The target is a GGDEF domain-containing protein from Latilactobacillus fuchuensis, possibly just one domain of it. Its site is a helical surface with a greasy middle, polar edges and a loop at one end.

Target sequence: MIRNIEMVNTTMVGIMQSSNAGSPVVDGALNAMLLKQLKDGLGQAIVKTMTIKMVDVDELKVDSNNETLVLINNRVLKSTSVPAELLGNHYLTYDNEDLEKNSFESFIENVKKMLS

The starting design, a 93-residue minibinder: SLKDALELFIEATEIVLFHFKIAKQDEKYKEERKIMKRDFKVLAKIMAKMLKKHSEKPSKAVLEFVKKLPDDDDEFIEWLEELIELFKKMRAN

This is the structural model for those sequences.
Amino acid sequence: MIRNIEMVNTTMVGIMQSSNAGSPVVDGALNAMLLKQLKDGLGQAIVKTMTIKMVDVDELKVDSNNETLVLINNRVLKSTSVPAELLGNHYLTYDNEDLEKNSFESFIENVKKMLS
Amino acid sequence: SLKDALELFIEATEIVLFHFKIAKQDEKYKEERKIMKRDFKVLAKIMAKMLKKHSEKPSKAVLEFVKKLPDDDDEFIEWLEELIELFKKMRAN
């Protein structure tokens, strides 16, 4: 049973170091917006039973209890080469362009499916 | 609610504005500033999409404002400040 949702932020040192992808500052702002919308979409009854937070990629840890859903921007996943064991069995990716084109509701519905 | 969404957008835009001003202080962040402008344009379109769920008029106003996103760094700072004021006016009404 999923009890934790962890949305991965990029590590920011001062402003950012862009690699191939994007702005950690802007992506962080997007993540804050997404997490709020997700909490609203899940509803207070579910949210009260869970830990829902943003984490740095460096703060990810092995999900030994299989109770954590990891949410990660595809750009971060590709640029940081996150080890599979840190993603565990429960993770979802998203893309900024897909969110712009109306995949936002689909993303929330996919999270809900992972919780049930 | 519309008001809750606008508060979220103001906070997000202020974070970008704060860090962009820091990035402007040093020419070594020139490429980062370009990427911030590019990515913020996408974020602002997402904000407009989220507003559309509540009201068509605020969404269209943001989309029209996004079309005017400038290339110049100083103009971008002013543009972000104007966008924040736009969100605040929408929140007050």

The binder's first two helices cover the target's Val25, Val26, Leu30 and Met33, with the second running from the target's loop at Gly22 and Ser23 to its Glu100 and Phe104. All structures and effects here come from comparing computed models, not from measurement. Changes always refer to the binder.

If Ile22Phe + Asp39Ala is made, binding is predicted to be poorer. Asp39 forms a salt bridge with the target's Arg75 and a hydrogen bond to its Ser23 backbone; alanine can do neither and keeps only the target's Val26. Position 22 is marginal before and after, so the lost polar anchor is the likelier cause.

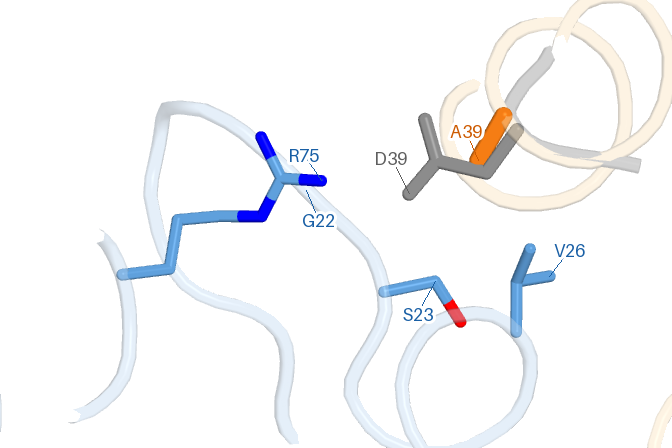
Asp39Ala beside the target's Gly22, Ser23, Val26 and Arg75, with the old side chain gray, the new one orange and target residues blue. Dashes in these pictures mark polar contacts in a single prediction; only those that persist from model to model count as bonds in the text.

Think of Ala23Phe + Phe40Tyr + Lys49Arg as a predicted downgrade. Arg49 gains hydrogen bonds to the target's Glu100 and Lys101 backbone, but Phe23 gives up alanine's contact with the target's Ile15, and Tyr40 stays peripheral. New hydrogen bonds need not mean a better interface.

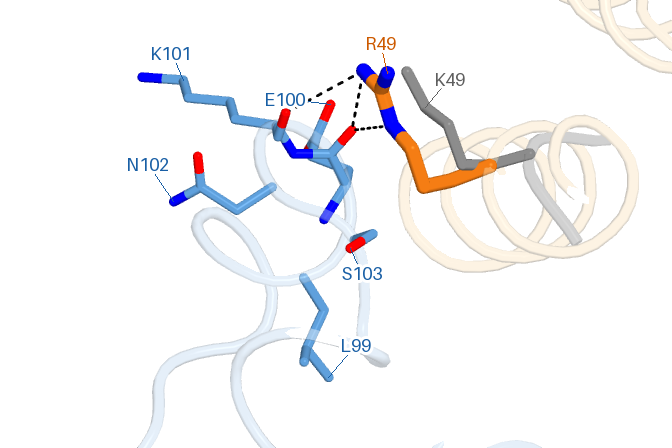
Lys49Arg with target residues Leu99 through Ser103.

For Tyr29Pro + Val42Lys, the modelled result is a large loss. Position 42 leaves the target's Asn96 for its Met16, Pro29 loses tyrosine's faint contact, and the binder's Asp39 loses its salt bridge. Lysine may be unwelcome near the target's Arg75, though proline could also distort the binder's loop.

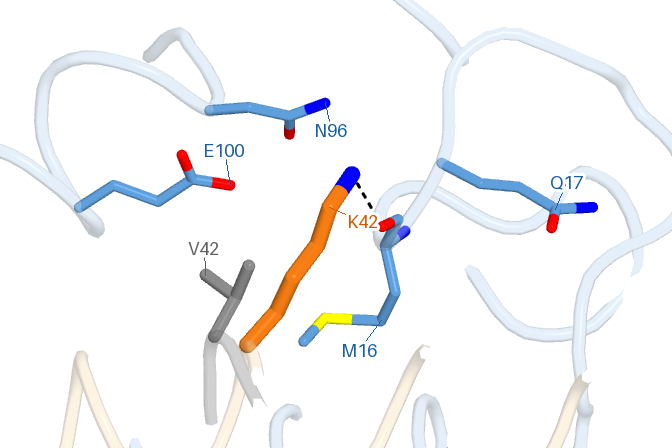
Val42Lys with the target's Met16, Gln17, Asn96 and Glu100.

The Leu8Pro + Met36Ser variant is expected to bind much less tightly. Pro8 still meets the target's Met33 and Lys36, but proline probably strains the first helix. Ser36 trades a hydrophobic contact with the target's Val25 for a backbone hydrogen bond to its Ser23.

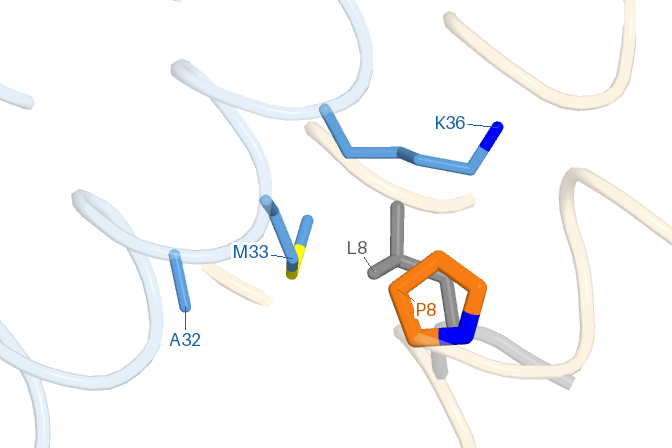
Leu8Pro with the target's Ala32, Met33 and Lys36.

With Ile22Leu + Ala23Glu + Phe40Arg, predicted binding is far poorer, and the binder cannot be placed reliably. Charges replace nonpolar groups near the target's Ile15 and Val26, plausibly a poor match.

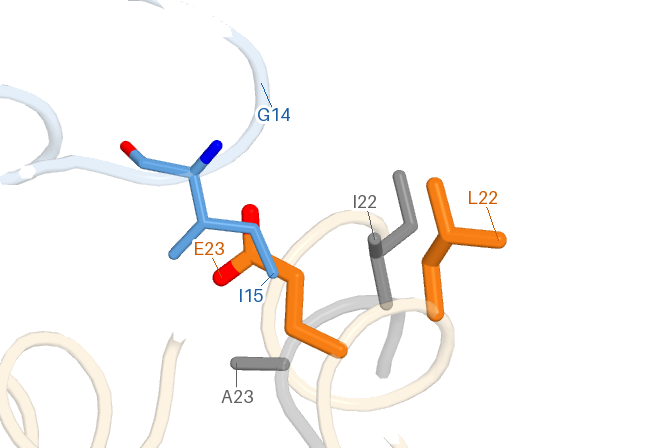
Ala23Glu and Ile22Leu, laid onto the earlier design's pose, near the target's Gly14 and Ile15.

Ile22Gln + Leu43Phe + Lys45Thr amounts to a computed downgrade. Phe43 keeps leucine's partners on the target, Val26, Leu30 and Met33, and adds Ala29, while Thr45 stays against the target's Glu100 and Gln22 is out of contact. The binder's Ala12 loses the target's Met33, so the ring may be wedging the surfaces apart.

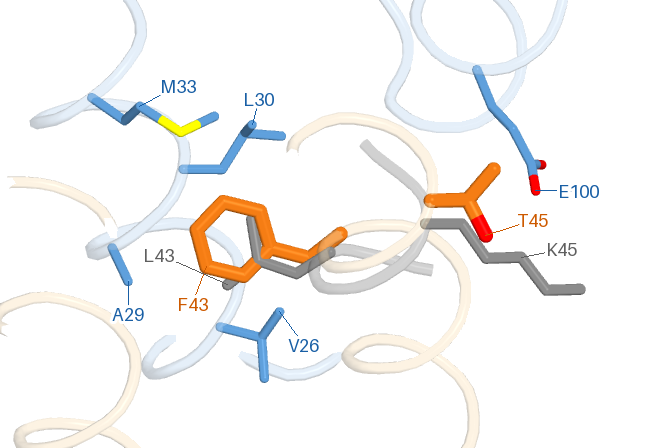
Leu43Phe and Lys45Thr with the target's Val26, Ala29, Leu30, Met33 and Glu100.

The next step, Ile35Leu + Leu43Asn + Lys45Arg, gives a large predicted loss. Asn43 hydrogen-bonds to the target's Val26 backbone but abandons its Leu30 and Met33, and Leu35 only grazes the target's loop. A new salt bridge from Arg45 to the target's Glu100 apparently cannot pay for a polar group in the greasy center.

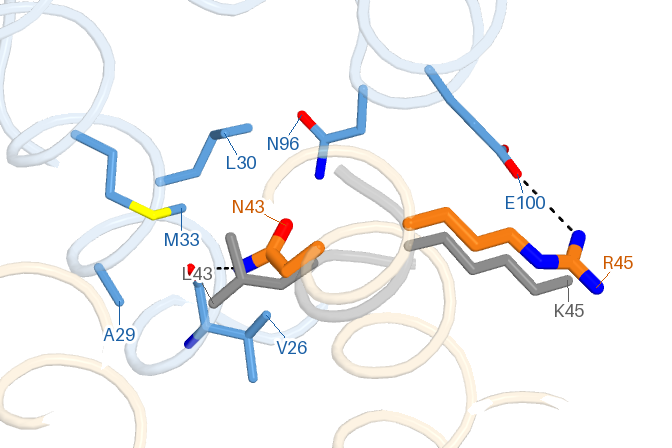
Leu43Asn and Lys45Arg with the target's Val26, Leu30, Met33 and Glu100.

The Phe40Ile + Val42Tyr complex is modelled as much weaker, with no trustworthy arrangement. Tyrosine may be too large for valine's place against the target's Asn96, while Phe40, only brushing the target's Val26, may support the binder's own fold.

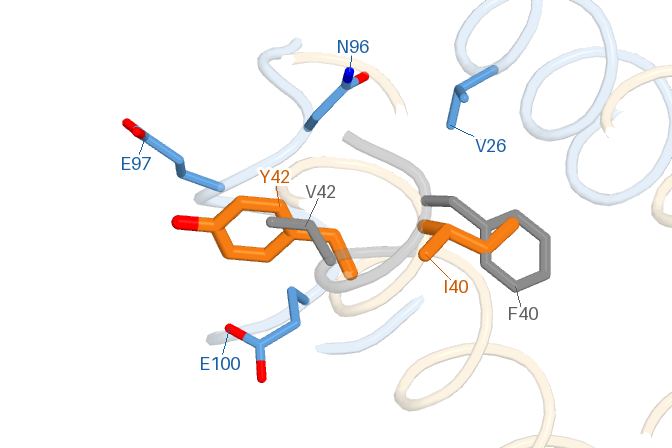
Val42Tyr and Phe40Ile with the target's Val26, Asn96, Glu97 and Glu100.

Make Phe40Leu + Lys45Arg + Ile46Lys, and binding is likely to be far poorer. The binder shifts, none of the changed residues holds a contact, and its Asp39 loses the salt bridge. Ile46 lay against the target's Leu30 and Leu99, where burying a charge should be costly.

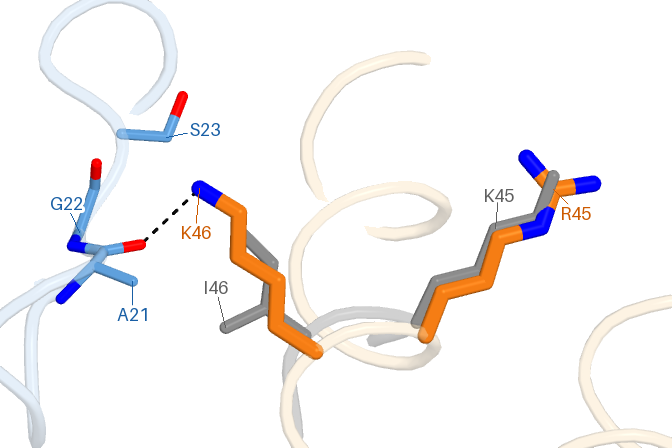
Ile46Lys and Lys45Arg, with the old binder laid onto the new pose, and the target's Ala21, Gly22 and Ser23.

Think of Ile35Ala + Lys67Glu as a predicted upgrade; it becomes the best design so far. Alanine still meets the target's Gly22 and Ser23, and position 67 lies away from the interface. Further along, the binder's Ile46 exchanges the target's Leu30 for Phe104, and its Lys49 forms a salt bridge with the target's Glu100. Less bulk against the loop may let the helix settle, although neither change is tested alone.

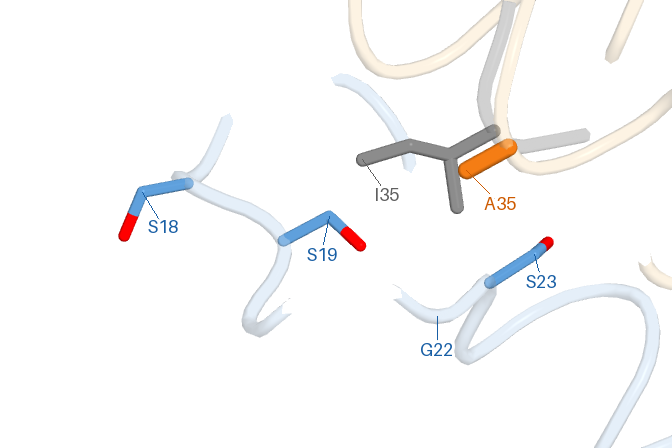
Ile35Ala with the target's Ser18, Ser19, Gly22 and Ser23.

On that new background, Phe9Trp + Tyr29Phe + Ile46Val returns a large computed loss and no dependable placement. Valine shortens the reach toward the target's Leu99 and Phe104, tryptophan may crowd its Met33, and position 29 loses a hydroxyl near its Met16. Any of these could contribute.

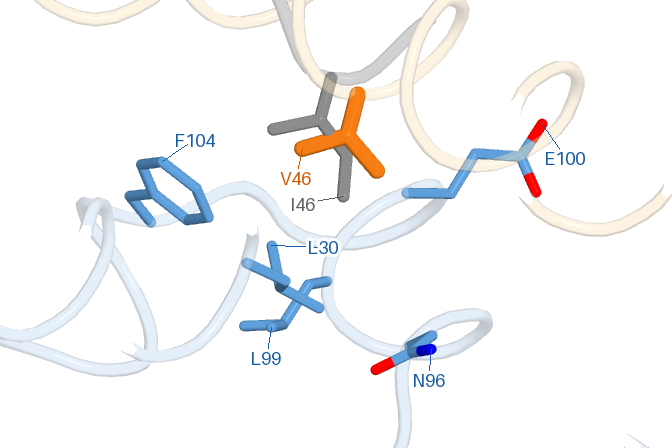
Ile46Val with the target's Leu30, Leu99, Glu100 and Phe104.

The Asp39Trp + Leu43Phe variant is predicted to bind far less tightly, and its docking is uncertain. Tryptophan removes the charge that pairs with the target's Arg75, and both rings probably overfill the space around the target's Val26.

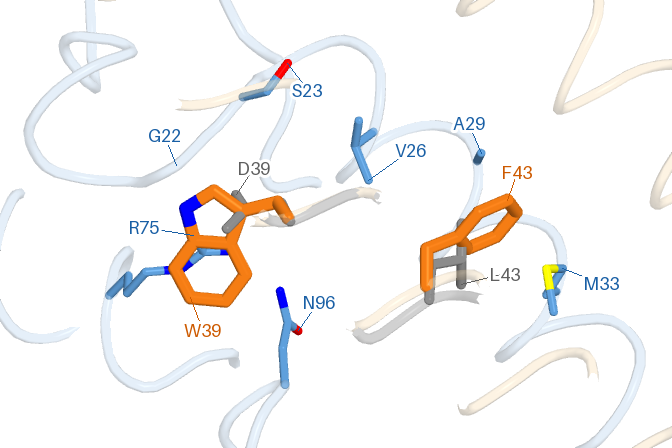
Asp39Trp and Leu43Phe with the target's Ser23, Val26, Met33 and Arg75.

If Met36Leu + Lys45Arg + Ile46Ala is made, expect much poorer binding, again without a reliable model of the complex. The changes facing the target's Val25 and Glu100 are conservative, whereas Ala46 would leave a hollow beside its Leu99 and Phe104.

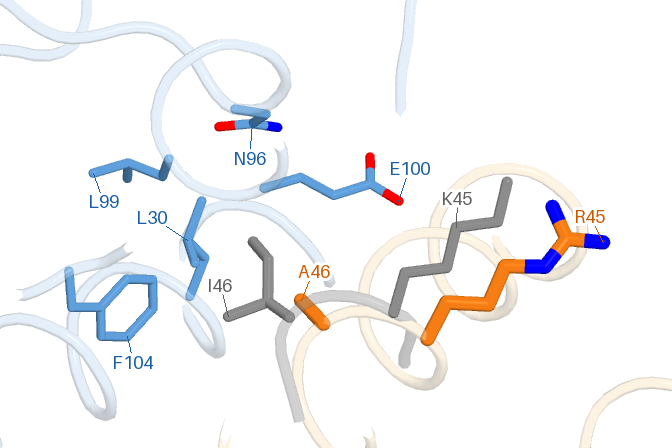
Ile46Ala and Lys45Arg with the target's Leu30, Leu99, Glu100 and Phe104.

Met36Leu + Ile46Trp + Lys49Leu is a steep predicted downgrade, and the binder finds no convincing position. Tryptophan may overfill isoleucine's niche, and Leu49 cannot form lysine's salt bridge to the target's Glu100. The recurring Met36Leu cannot be excluded as a cause either.

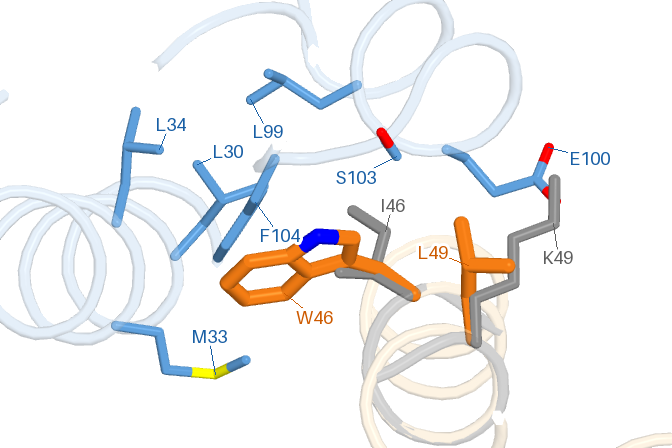
Ile46Trp and Lys49Leu, laid onto the earlier design's pose, with the target's Leu30, Leu99, Glu100 and Phe104.

For Phe9Ala + Phe65Met + Glu67Lys, the computed result is parity with the best design so far, and the changes are not kept. Ala9 lets go of the target's Met33, so the ring appears dispensable; positions 65 and 67 stay off the interface. That Lys67 can return points to Ala35 as the source of the earlier gain, without proving it.

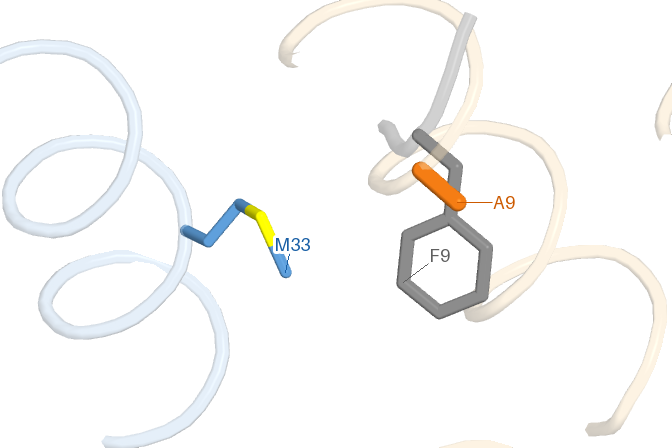
Phe9Ala with the target's Met33.

The His19Asn + Arg38Leu + Lys49Glu complex is expected to be much weaker. Asn19 still meets the target's Val25, and position 38 has no steady partner either way. Glu49, however, loses both the salt bridge and the backbone hydrogen bond to the target's Glu100, probably through charge repulsion.

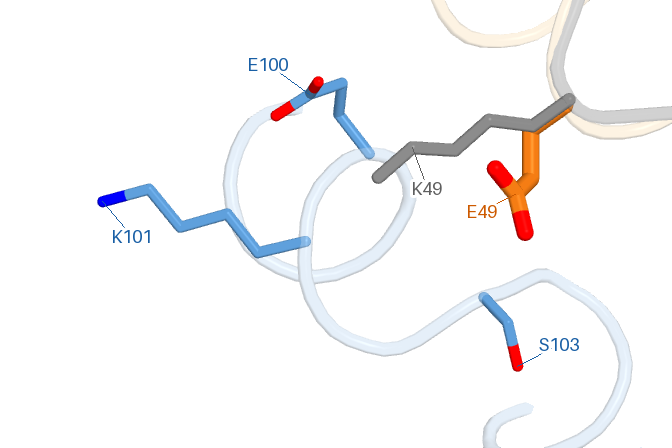
Lys49Glu with the target's Glu100, Lys101 and Ser103.

With Val16Tyr + Tyr29Met, modelled binding is far poorer. Tyr16 remains on the target's Val26, but the binder's Leu8 and Ala12 lose the target's Lys36 and Met33, respectively, as though the ring props up the first helix. Met29 also gives up tyrosine's contact with the target's Met16.

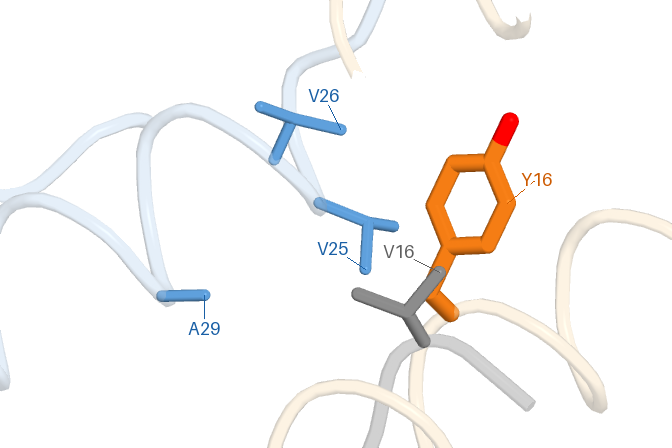
Val16Tyr with the target's Val25, Val26 and Ala29.

Count Ala5Asp + Phe9Gln + Val16Ile as a predicted upgrade, and it is carried forward. Where alanine made no contact, Asp5 forms a salt bridge with the target's Lys36 and a hydrogen bond to its Gln37, despite the target's Asp40 nearby. Gln9 keeps the target's Met33, Ile16 adds modest bulk against its Val26, and the binder's Lys53 gains a hydrogen bond to the same Gln37. The new polar links are an attractive explanation, but the three changes share the credit.

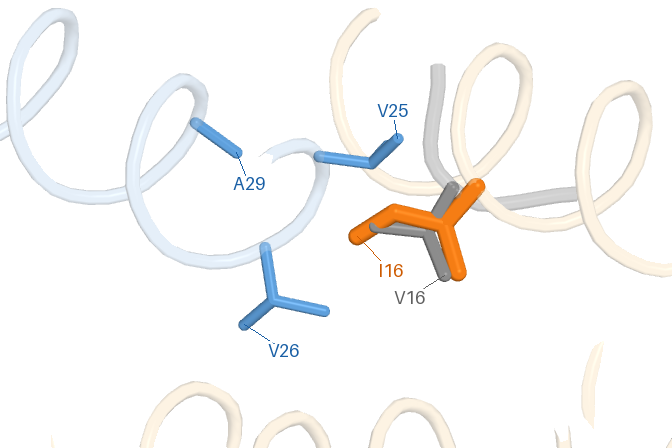
Val16Ile with the target's Val25, Val26 and Ala29.

For Asp5Tyr + Lys53Gln, the prediction is about equal binding, so neither is adopted. Tyr5 lies along the target's Lys36 and hydrogen-bonds to its Gln37 and Asp40, while the binder's Asp4 takes over the salt bridge. Gln53 reproduces lysine's contacts with the target's Gln37 and Phe104. This edge seems to accept more than one polar solution.

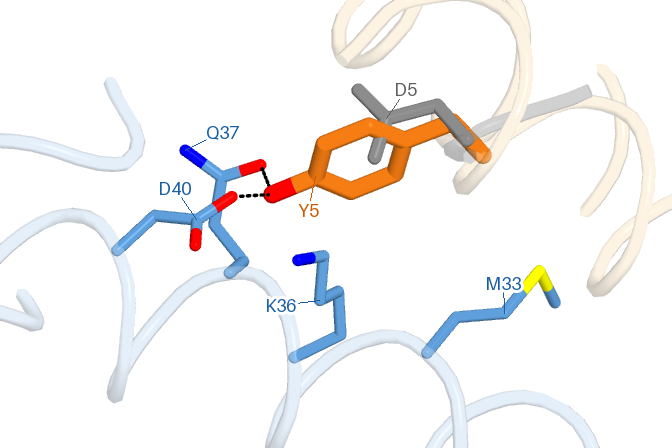
Asp5Tyr with the target's Met33, Lys36, Gln37 and Asp40.

The best design overall carries Ala5Asp + Phe9Gln + Val16Ile + Ile35Ala + Lys67Glu. It is predicted to bind far better than the start, with a confidently modelled interface.

Final sequence: SLKDDLELQIEATEIILFHFKIAKQDEKYKEERKAMKRDFKVLAKIMAKMLKKHSEKPSKAVLEFVEKLPDDDDEFIEWLEELIELFKKMRAN

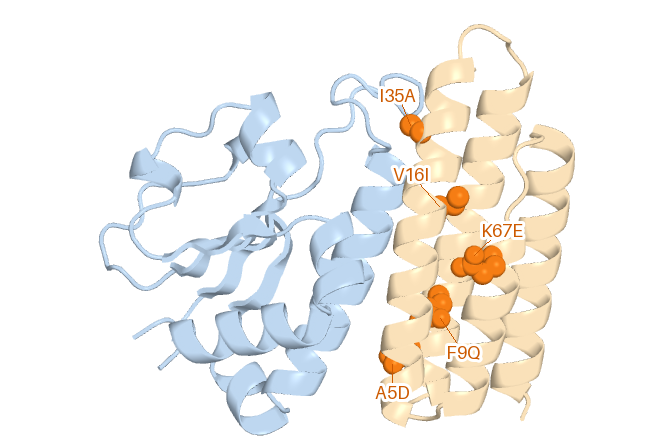
The whole final complex, with the target pale blue, the binder pale orange and side chains that differ from the start as orange spheres.

Allowing that changes were always made in groups, the predictions favor a center of medium-sized aliphatic side chains on the binder: Leu43 against the target's Val26, Leu30 and Met33, Ile46 against its Leu30 and Leu99, Val42 against its Asn96, and valine or isoleucine at 16 against its Val26. The binder's Leu8, Met47 and Met50 complete the cover over the target's Met33, and a small residue at 35 seems to suit the target's loop.

Around that center, the models favor the binder's Asp39 for the target's Arg75 and Ser23 backbone, its Lys49 near the target's Glu100, and hydrogen-bonding side chains at 5 and 53 for the target's Gln37. Position 9 does not need a ring. They argue against aromatics at binder positions 16, 39, 42, 43 and 46, polar or charged groups at 42, 43 and 46, shrinking 46, an acid at 49, and proline in the first helix.